User: The target is an anti-sigma factor antagonist from an Armatimonadota bacterium.

Target sequence: MNLKPQTGGEKRLEWSFGNARVRAEDGVLHFEGSFAGVELIPLRAKLVEYAEQLQCDTLTVDLSKVERLEHTGLSILEALRDTMGMKGAKVVLVSPSKPARQMLEITRLALRFEIQG

Starting minibinder: MAKKLSKKDKEKLLKELKKMSEEADKFLDGLKALQKKGKGKGKLSDKEIDRKWKKFFKEFDEAIKKL

The two are predicted to dock like this:
Amino acid sequence: MNLKPQTGGEKRLEWSFGNARVRAEDGVLHFEGSFAGVELIPLRAKLVEYAEQLQCDTLTVDLSKVERLEHTGLSILEALRDTMGMKGAKVVLVSPSKPARQMLEITRLALRFEIQG
Amino acid sequence: MAKKLSKKDKEKLLKELKKMSEEADKFLDGLKALQKKGKGKGKLSDKEIDRKWKKFFKEFDEAIKKL
């Protein structure tokens, strides 16, 4: 595993697909909107690629502005956890909105993720 | 630019993924309905729910990797 830091050029990154938007800042991914449907598969790929290049021990995922979280959105979270876990790092979900928390609980994924807030 | 996976092959994979997505949504609808009824003992144990999602995520991930 080669985790080289990116020197300079670290920029704000933003992806929008359908009604979902994700913004990346300093090891934090801000999820906003509706994370449902297969049109999010390209978003999933972009986020995995981003996570593969991260140089941090913890990836924080902000779920406070999530309006809907369905299976594809859950798949994104699982893919991020797998990617970070392969390099000994962890994913923390922070401040899940009520819809996001409900979905994590009914699928029992709340037992598999570290959740703060 | 040379592309290895045809547009037709990508559409076929996306259709497969859409079908998997719809099956997962039906399962989620069932879980939401059980939660609303408020029964303490569900029809599926936590272990069975976890196993089903692990299997689903694995199959979904494998299909995506073909894109």

How does the binder sit?

Reply: Two helices lie against the target. On the first, L17 touches target I41, S21 and D25 hydrogen-bond to target H71, and L28, L31 and K32 cover a patch spanning target E70, M103 and I106. The second brings W53, F57, F60 and I64 against the target's helices, while binder D46, D50 and D61 pair with target R108, R112 and R44. All structures and binding effects here are computed, with no experimental test.

User: What happens in the first trial, with K10R, L14M and S21D?

Reply: The design is far more likely to bind, by the model, and becomes the running best. Where serine bonded only to target H71, D21 also bonds to the side chain and backbone of T72 and touches V38. R10 makes no steady contact, and M14 only grazes the target. The carboxylate's extra hydrogen bonds are the likeliest cause, though three edits arrive together.

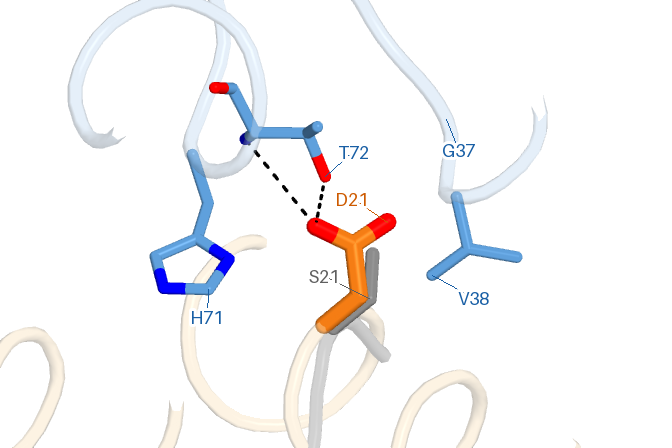
S21D in close-up, with the old side chain gray, the new one orange, and target G37, V38, H71 and T72 blue. These views use one predicted model apiece and draw its polar contacts as dashes; some don't hold up in repeat predictions, and the text doesn't count them.

User: And D21K with W53N?

Reply: The model makes binding far less likely. K21 gives up the bonds to target H71 and T72 for one to the A36 backbone. N53 bonds to the target's T107 backbone but loses tryptophan's broad packing and its bond to E78. Either loss could matter.

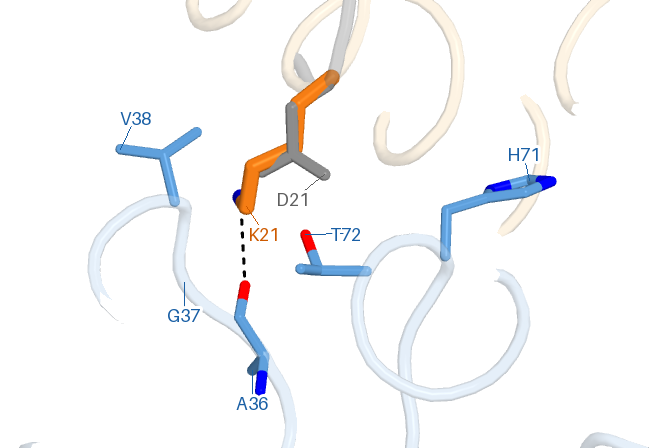
D21K beside target V38, H71 and T72.

User: What about M20F, F56L and I64K?

Reply: This variant is far less likely to bind, and the model cannot place it reliably. Binder M20 and F56 had little or no target contact, while I64 rested against target I41 and R44. Lysine might be repelled by that arginine, but without a dependable structure this is conjecture.

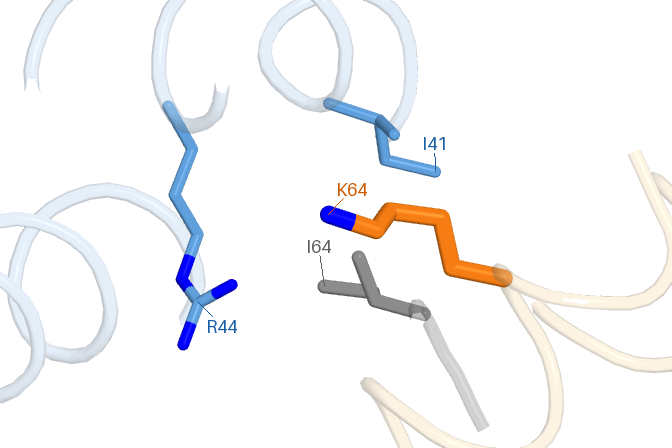
I64K beside target I41 and R44.

User: How do K18E and Q35R fare?

Reply: Predicted binding becomes far less likely. E18 still touches target V38, and R35 trades a hydrogen bond to target Q102 for a salt bridge with E105. Elsewhere, binder D21 loses its bond to the target's T72 backbone, and binder F60 loses touch with T72, perhaps outweighing the new charge pair.

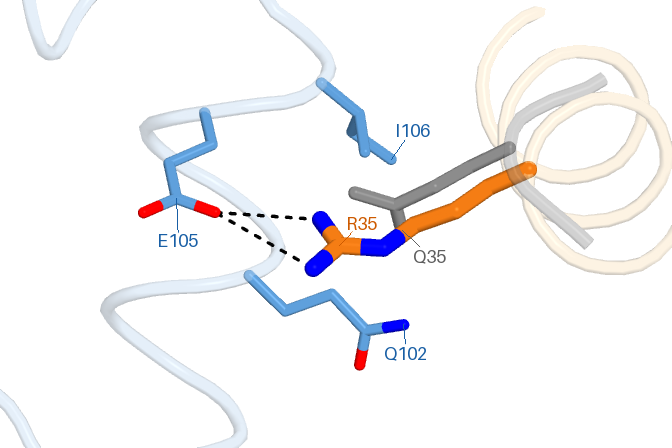
Q35R beside target Q102, E105 and I106.

User: K32A and K47E?

Reply: The modeled chance of binding hardly moves, so neither is kept. Alanine gives up the salt bridge to target E70 and most packing on M103 and I106, while binder position 47 stays clear of the target. That bridge appears dispensable.

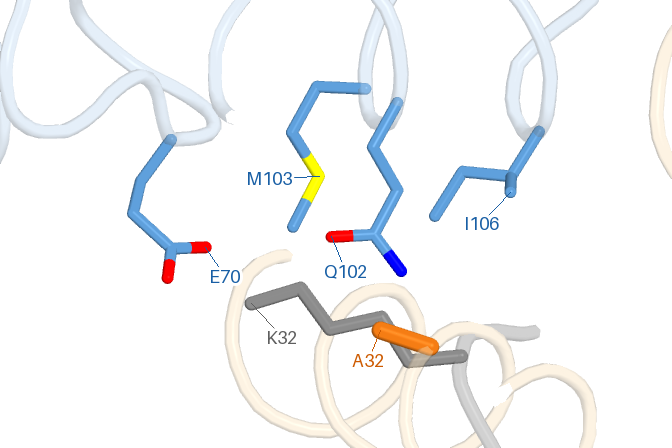
K32A beside target E70, M103 and I106.

User: What comes of L28M, D46T and K54L?

Reply: By the model, this design is less likely to bind. M28 keeps leucine's contacts and adds target T107. T46 has only a hydrogen bond to target R108 in place of a salt bridge, and L54 no longer reaches target R112. The lost charge pair is one plausible cost.

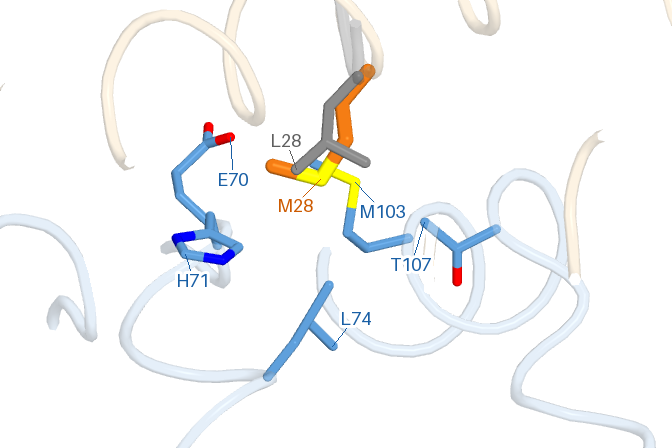
L28M beside target E70, H71, M103 and T107.

User: And D25N with W53M?

Reply: Binding is more likely in the model, and this becomes the running best. N25 keeps the bond to the target's H71 backbone without putting a negative charge beside E70. M53 touches only target T107, much less than tryptophan covered. Relief of repulsion may explain the gain, though neither edit is isolated.

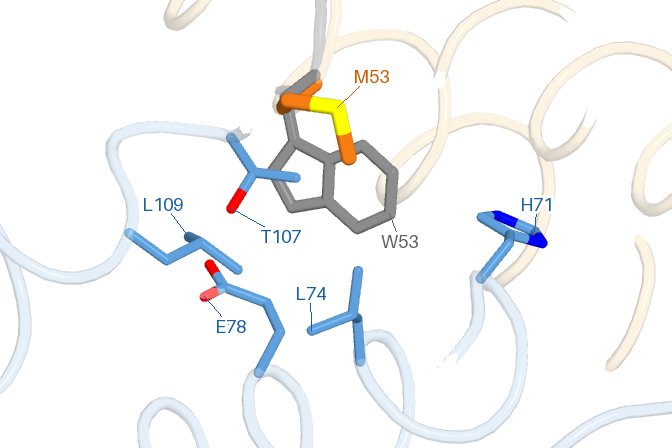
W53M beside target H71, L74, E78, T107 and L109.

User: What do L17H and K32F do?

Reply: They leave the design far less likely to bind, by the model. H17 sets a polar ring against hydrophobic target I41, where leucine sat. F32 lies on target Q102, M103 and I106 without the E70 bridge, and binder Q35 loses its bond to Q102. Since alanine was tolerated at 32, the ring's bulk or H17 seems a likelier cause than the missing bridge.

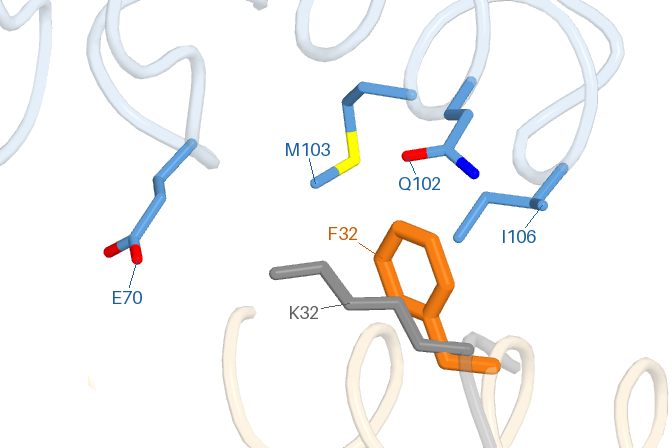
K32F beside target E70, Q102, M103 and I106.

User: How about K4N and K32A?

Reply: The model finds binding about as likely as for the running best, which stays. Binder position 4 lies in a loop off the interface, and A32 merely brushes target I106. Again, the bridge to target E70 looks optional.

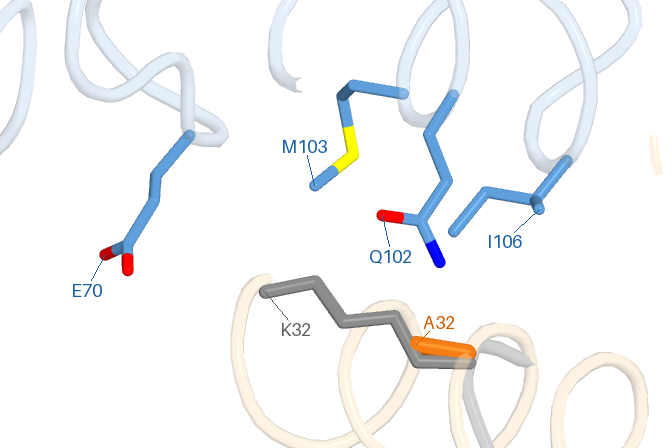
K32A beside target E70 and I106.

User: D21Q and D46Q?

Reply: The predicted likelihood of binding falls. Q21 bonds to the backbone of target G37 and V38 instead of to H71 and T72. Q46 still touches target R108 but cannot form a salt bridge. Both carboxylates go at once, so their shares are unclear.

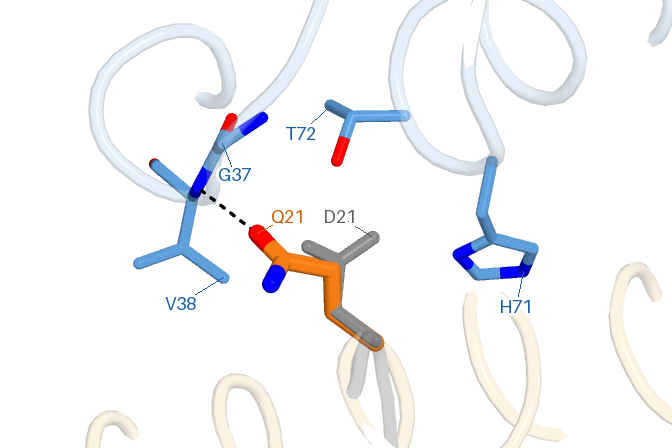
D21Q beside target G37, V38, H71 and T72.

User: What about D21M with N25D?

Reply: This pair is less likely to bind, according to the model. M21 rests against target G37 and V38 with none of aspartate's hydrogen bonds, and D25 restores the negative charge near target E70. Both plausibly hurt.

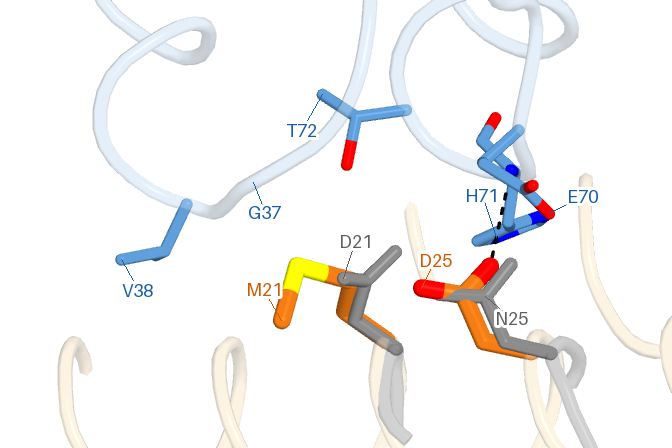
D21M and N25D beside target V38, E70, H71 and T72.

User: And L28Y with F57H?

Reply: Modeled binding is about equally likely, and the running best stands. Y28 leaves target E70 but bonds to H71 and reaches L74 and T107. H57 sheds most of phenylalanine's packing, keeping target E78 and bonding to D82. Gains and losses may cancel.

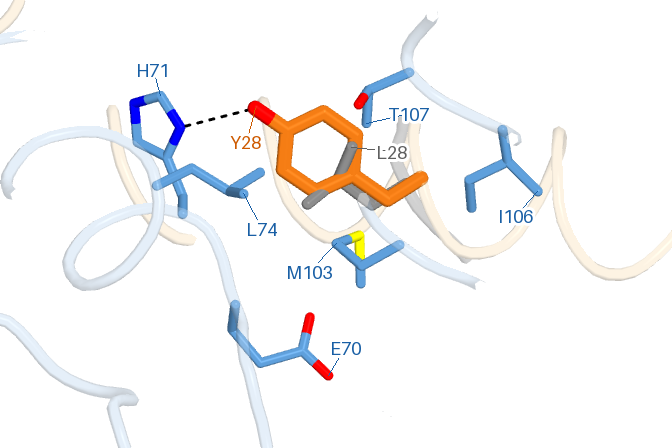
L28Y beside target H71, L74, M103 and T107.

User: What follows from K54D and I64V?

Reply: The design is no more or less likely to bind, by the model, so both are dropped. D54 turns a repulsion with target R112 into a salt bridge, while the shorter V64 keeps target I41 but loses R44. These may offset each other, or both matter little.

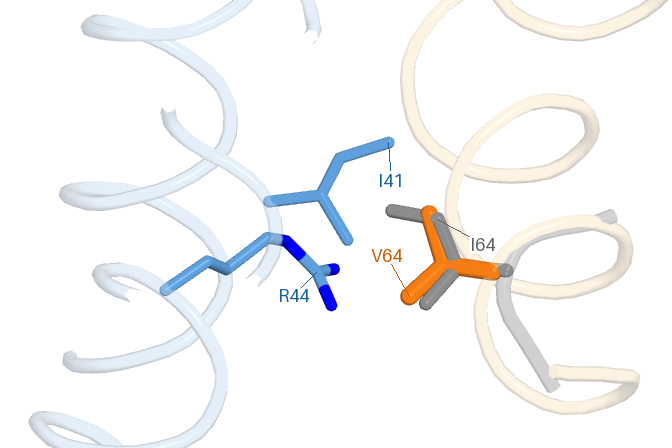
I64V beside target I41 and R44.

User: And K54D and I64V together with F56H?

Reply: The predicted chance of binding again matches the running best, which remains. D54 and V64 behave as before, and H56 only grazes target H71, as phenylalanine did. Binder position 56 seems to contribute little directly.

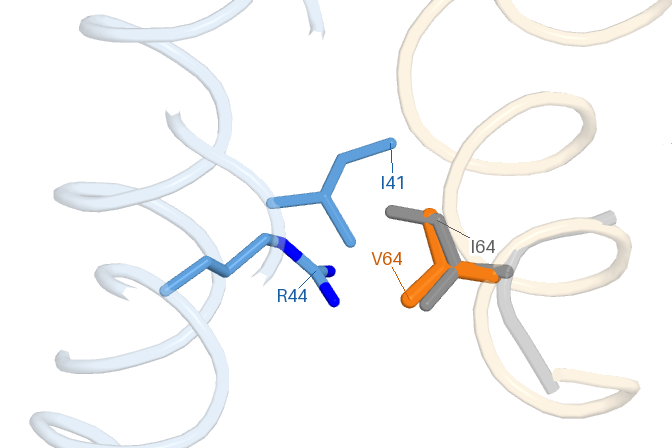
I64V with target I41 and R44.

User: How do D21E, F57Y and L67F turn out?

Reply: The model rates binding less likely. The longer E21 still bonds to the side chain of target T72 but loses the bonds to its backbone and to H71. Y57 moves from target H71, L74 and L109 toward A79 and D82, and F67 makes no steady contact. Reach may matter as much as charge at 21, though the shifted ring could also cost.

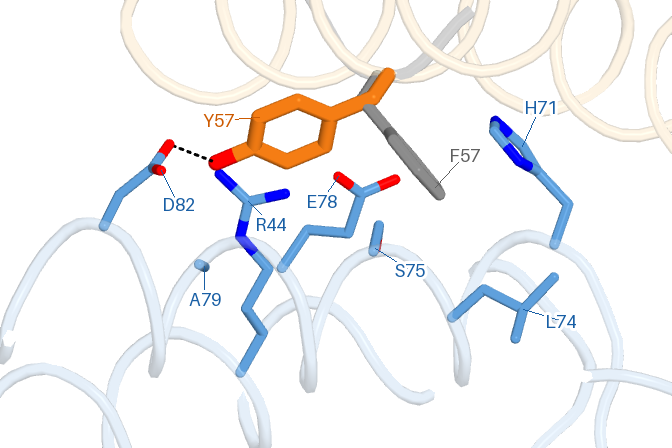
F57Y beside target L74, S75, E78 and D82.

User: M14W, L28W and M53S?

Reply: Binding stays about as likely in the model, and none is carried forward. W14 adds target I41 to its V38 contact. W28 shifts from target E70 and H71 toward I106 and T107, and S53 replaces packing on T107 with a bond to its backbone. These positions appear accommodating.

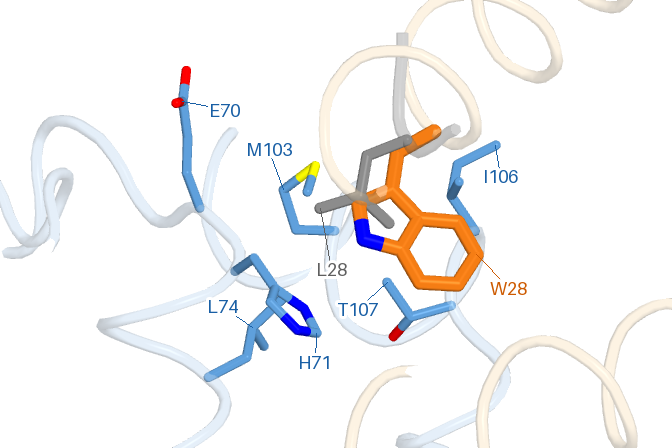
L28W beside target H71, M103, I106 and T107.

User: What about D21W, K32H and I49P?

Reply: The result is far less likely to bind, and the model finds no trustworthy placement. Tryptophan cannot reproduce aspartate's bonds to target H71 and T72, and histidine replaces the lysine paired with target E70. Proline may disrupt the binder's second helix where I49 met target T107 and R108. These explanations remain guesses.

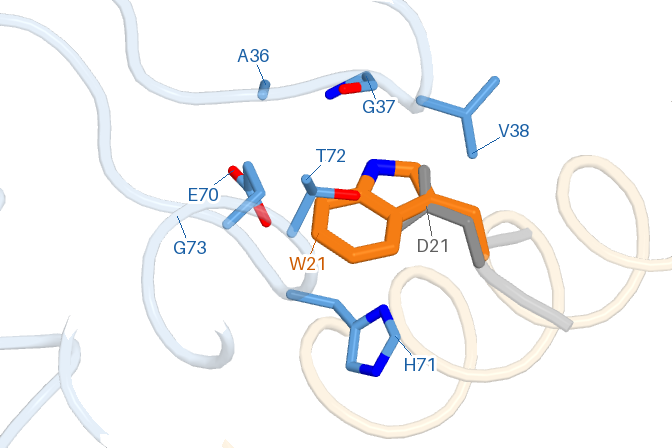
D21W, laid onto the earlier design's pose, beside target V38, H71 and T72.

User: And K32R, M53L and K54L?

Reply: The model sees no real change in the likelihood of binding, so the running best holds. R32 keeps the bridge to target E70, and L53 touches target T107 as methionine did. L54 lies against target R112 without the repulsion, yet brings no evident benefit.

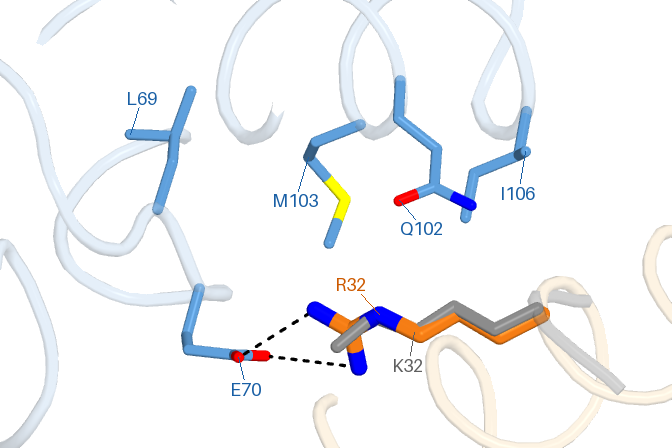
K32R beside target E70, M103 and I106.

User: Which design is best overall, and what does this target want?

Reply: The best carries K10R, L14M, S21D, D25N and W53M, and by the model is far more likely to bind than the start.

Final sequence: MAKKLSKKDREKLMKELKKMDEEANKFLDGLKALQKKGKGKGKLSDKEIDRKMKKFFKEFDEAIKKL

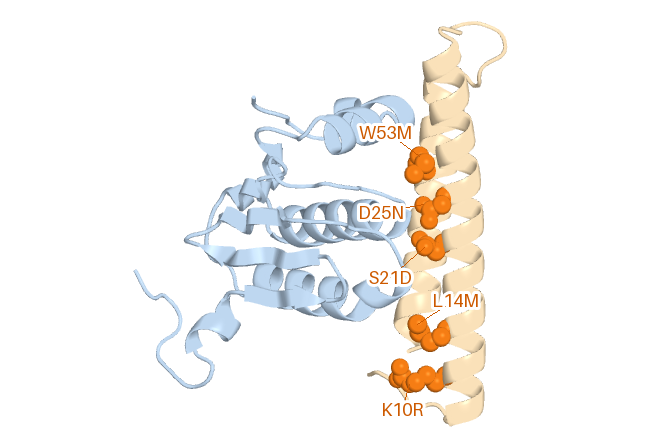
The final complex, with the target pale blue, the binder pale orange, and side chains that differ from the start as orange spheres.

The predictions favor a short carboxylate at binder position 21, bonding to target H71 and T72, and a neutral polar residue at 25, near target E70. The favored design also keeps hydrophobic L17, F57, F60 and I64 against the target's I41 and L74–S75 surface, and acids at 46, 50 and 61 facing target arginines. Binder positions 28, 53 and 54 accept varied side chains, and 32 tolerates alanine or arginine.

The predictions argue against longer residues at 21 and against losing the acid at 46. More tentatively, they disfavor histidine at 17, rings at 32, lysine at 64 and proline in the second helix. Because edits come in groups, each preference is an inference.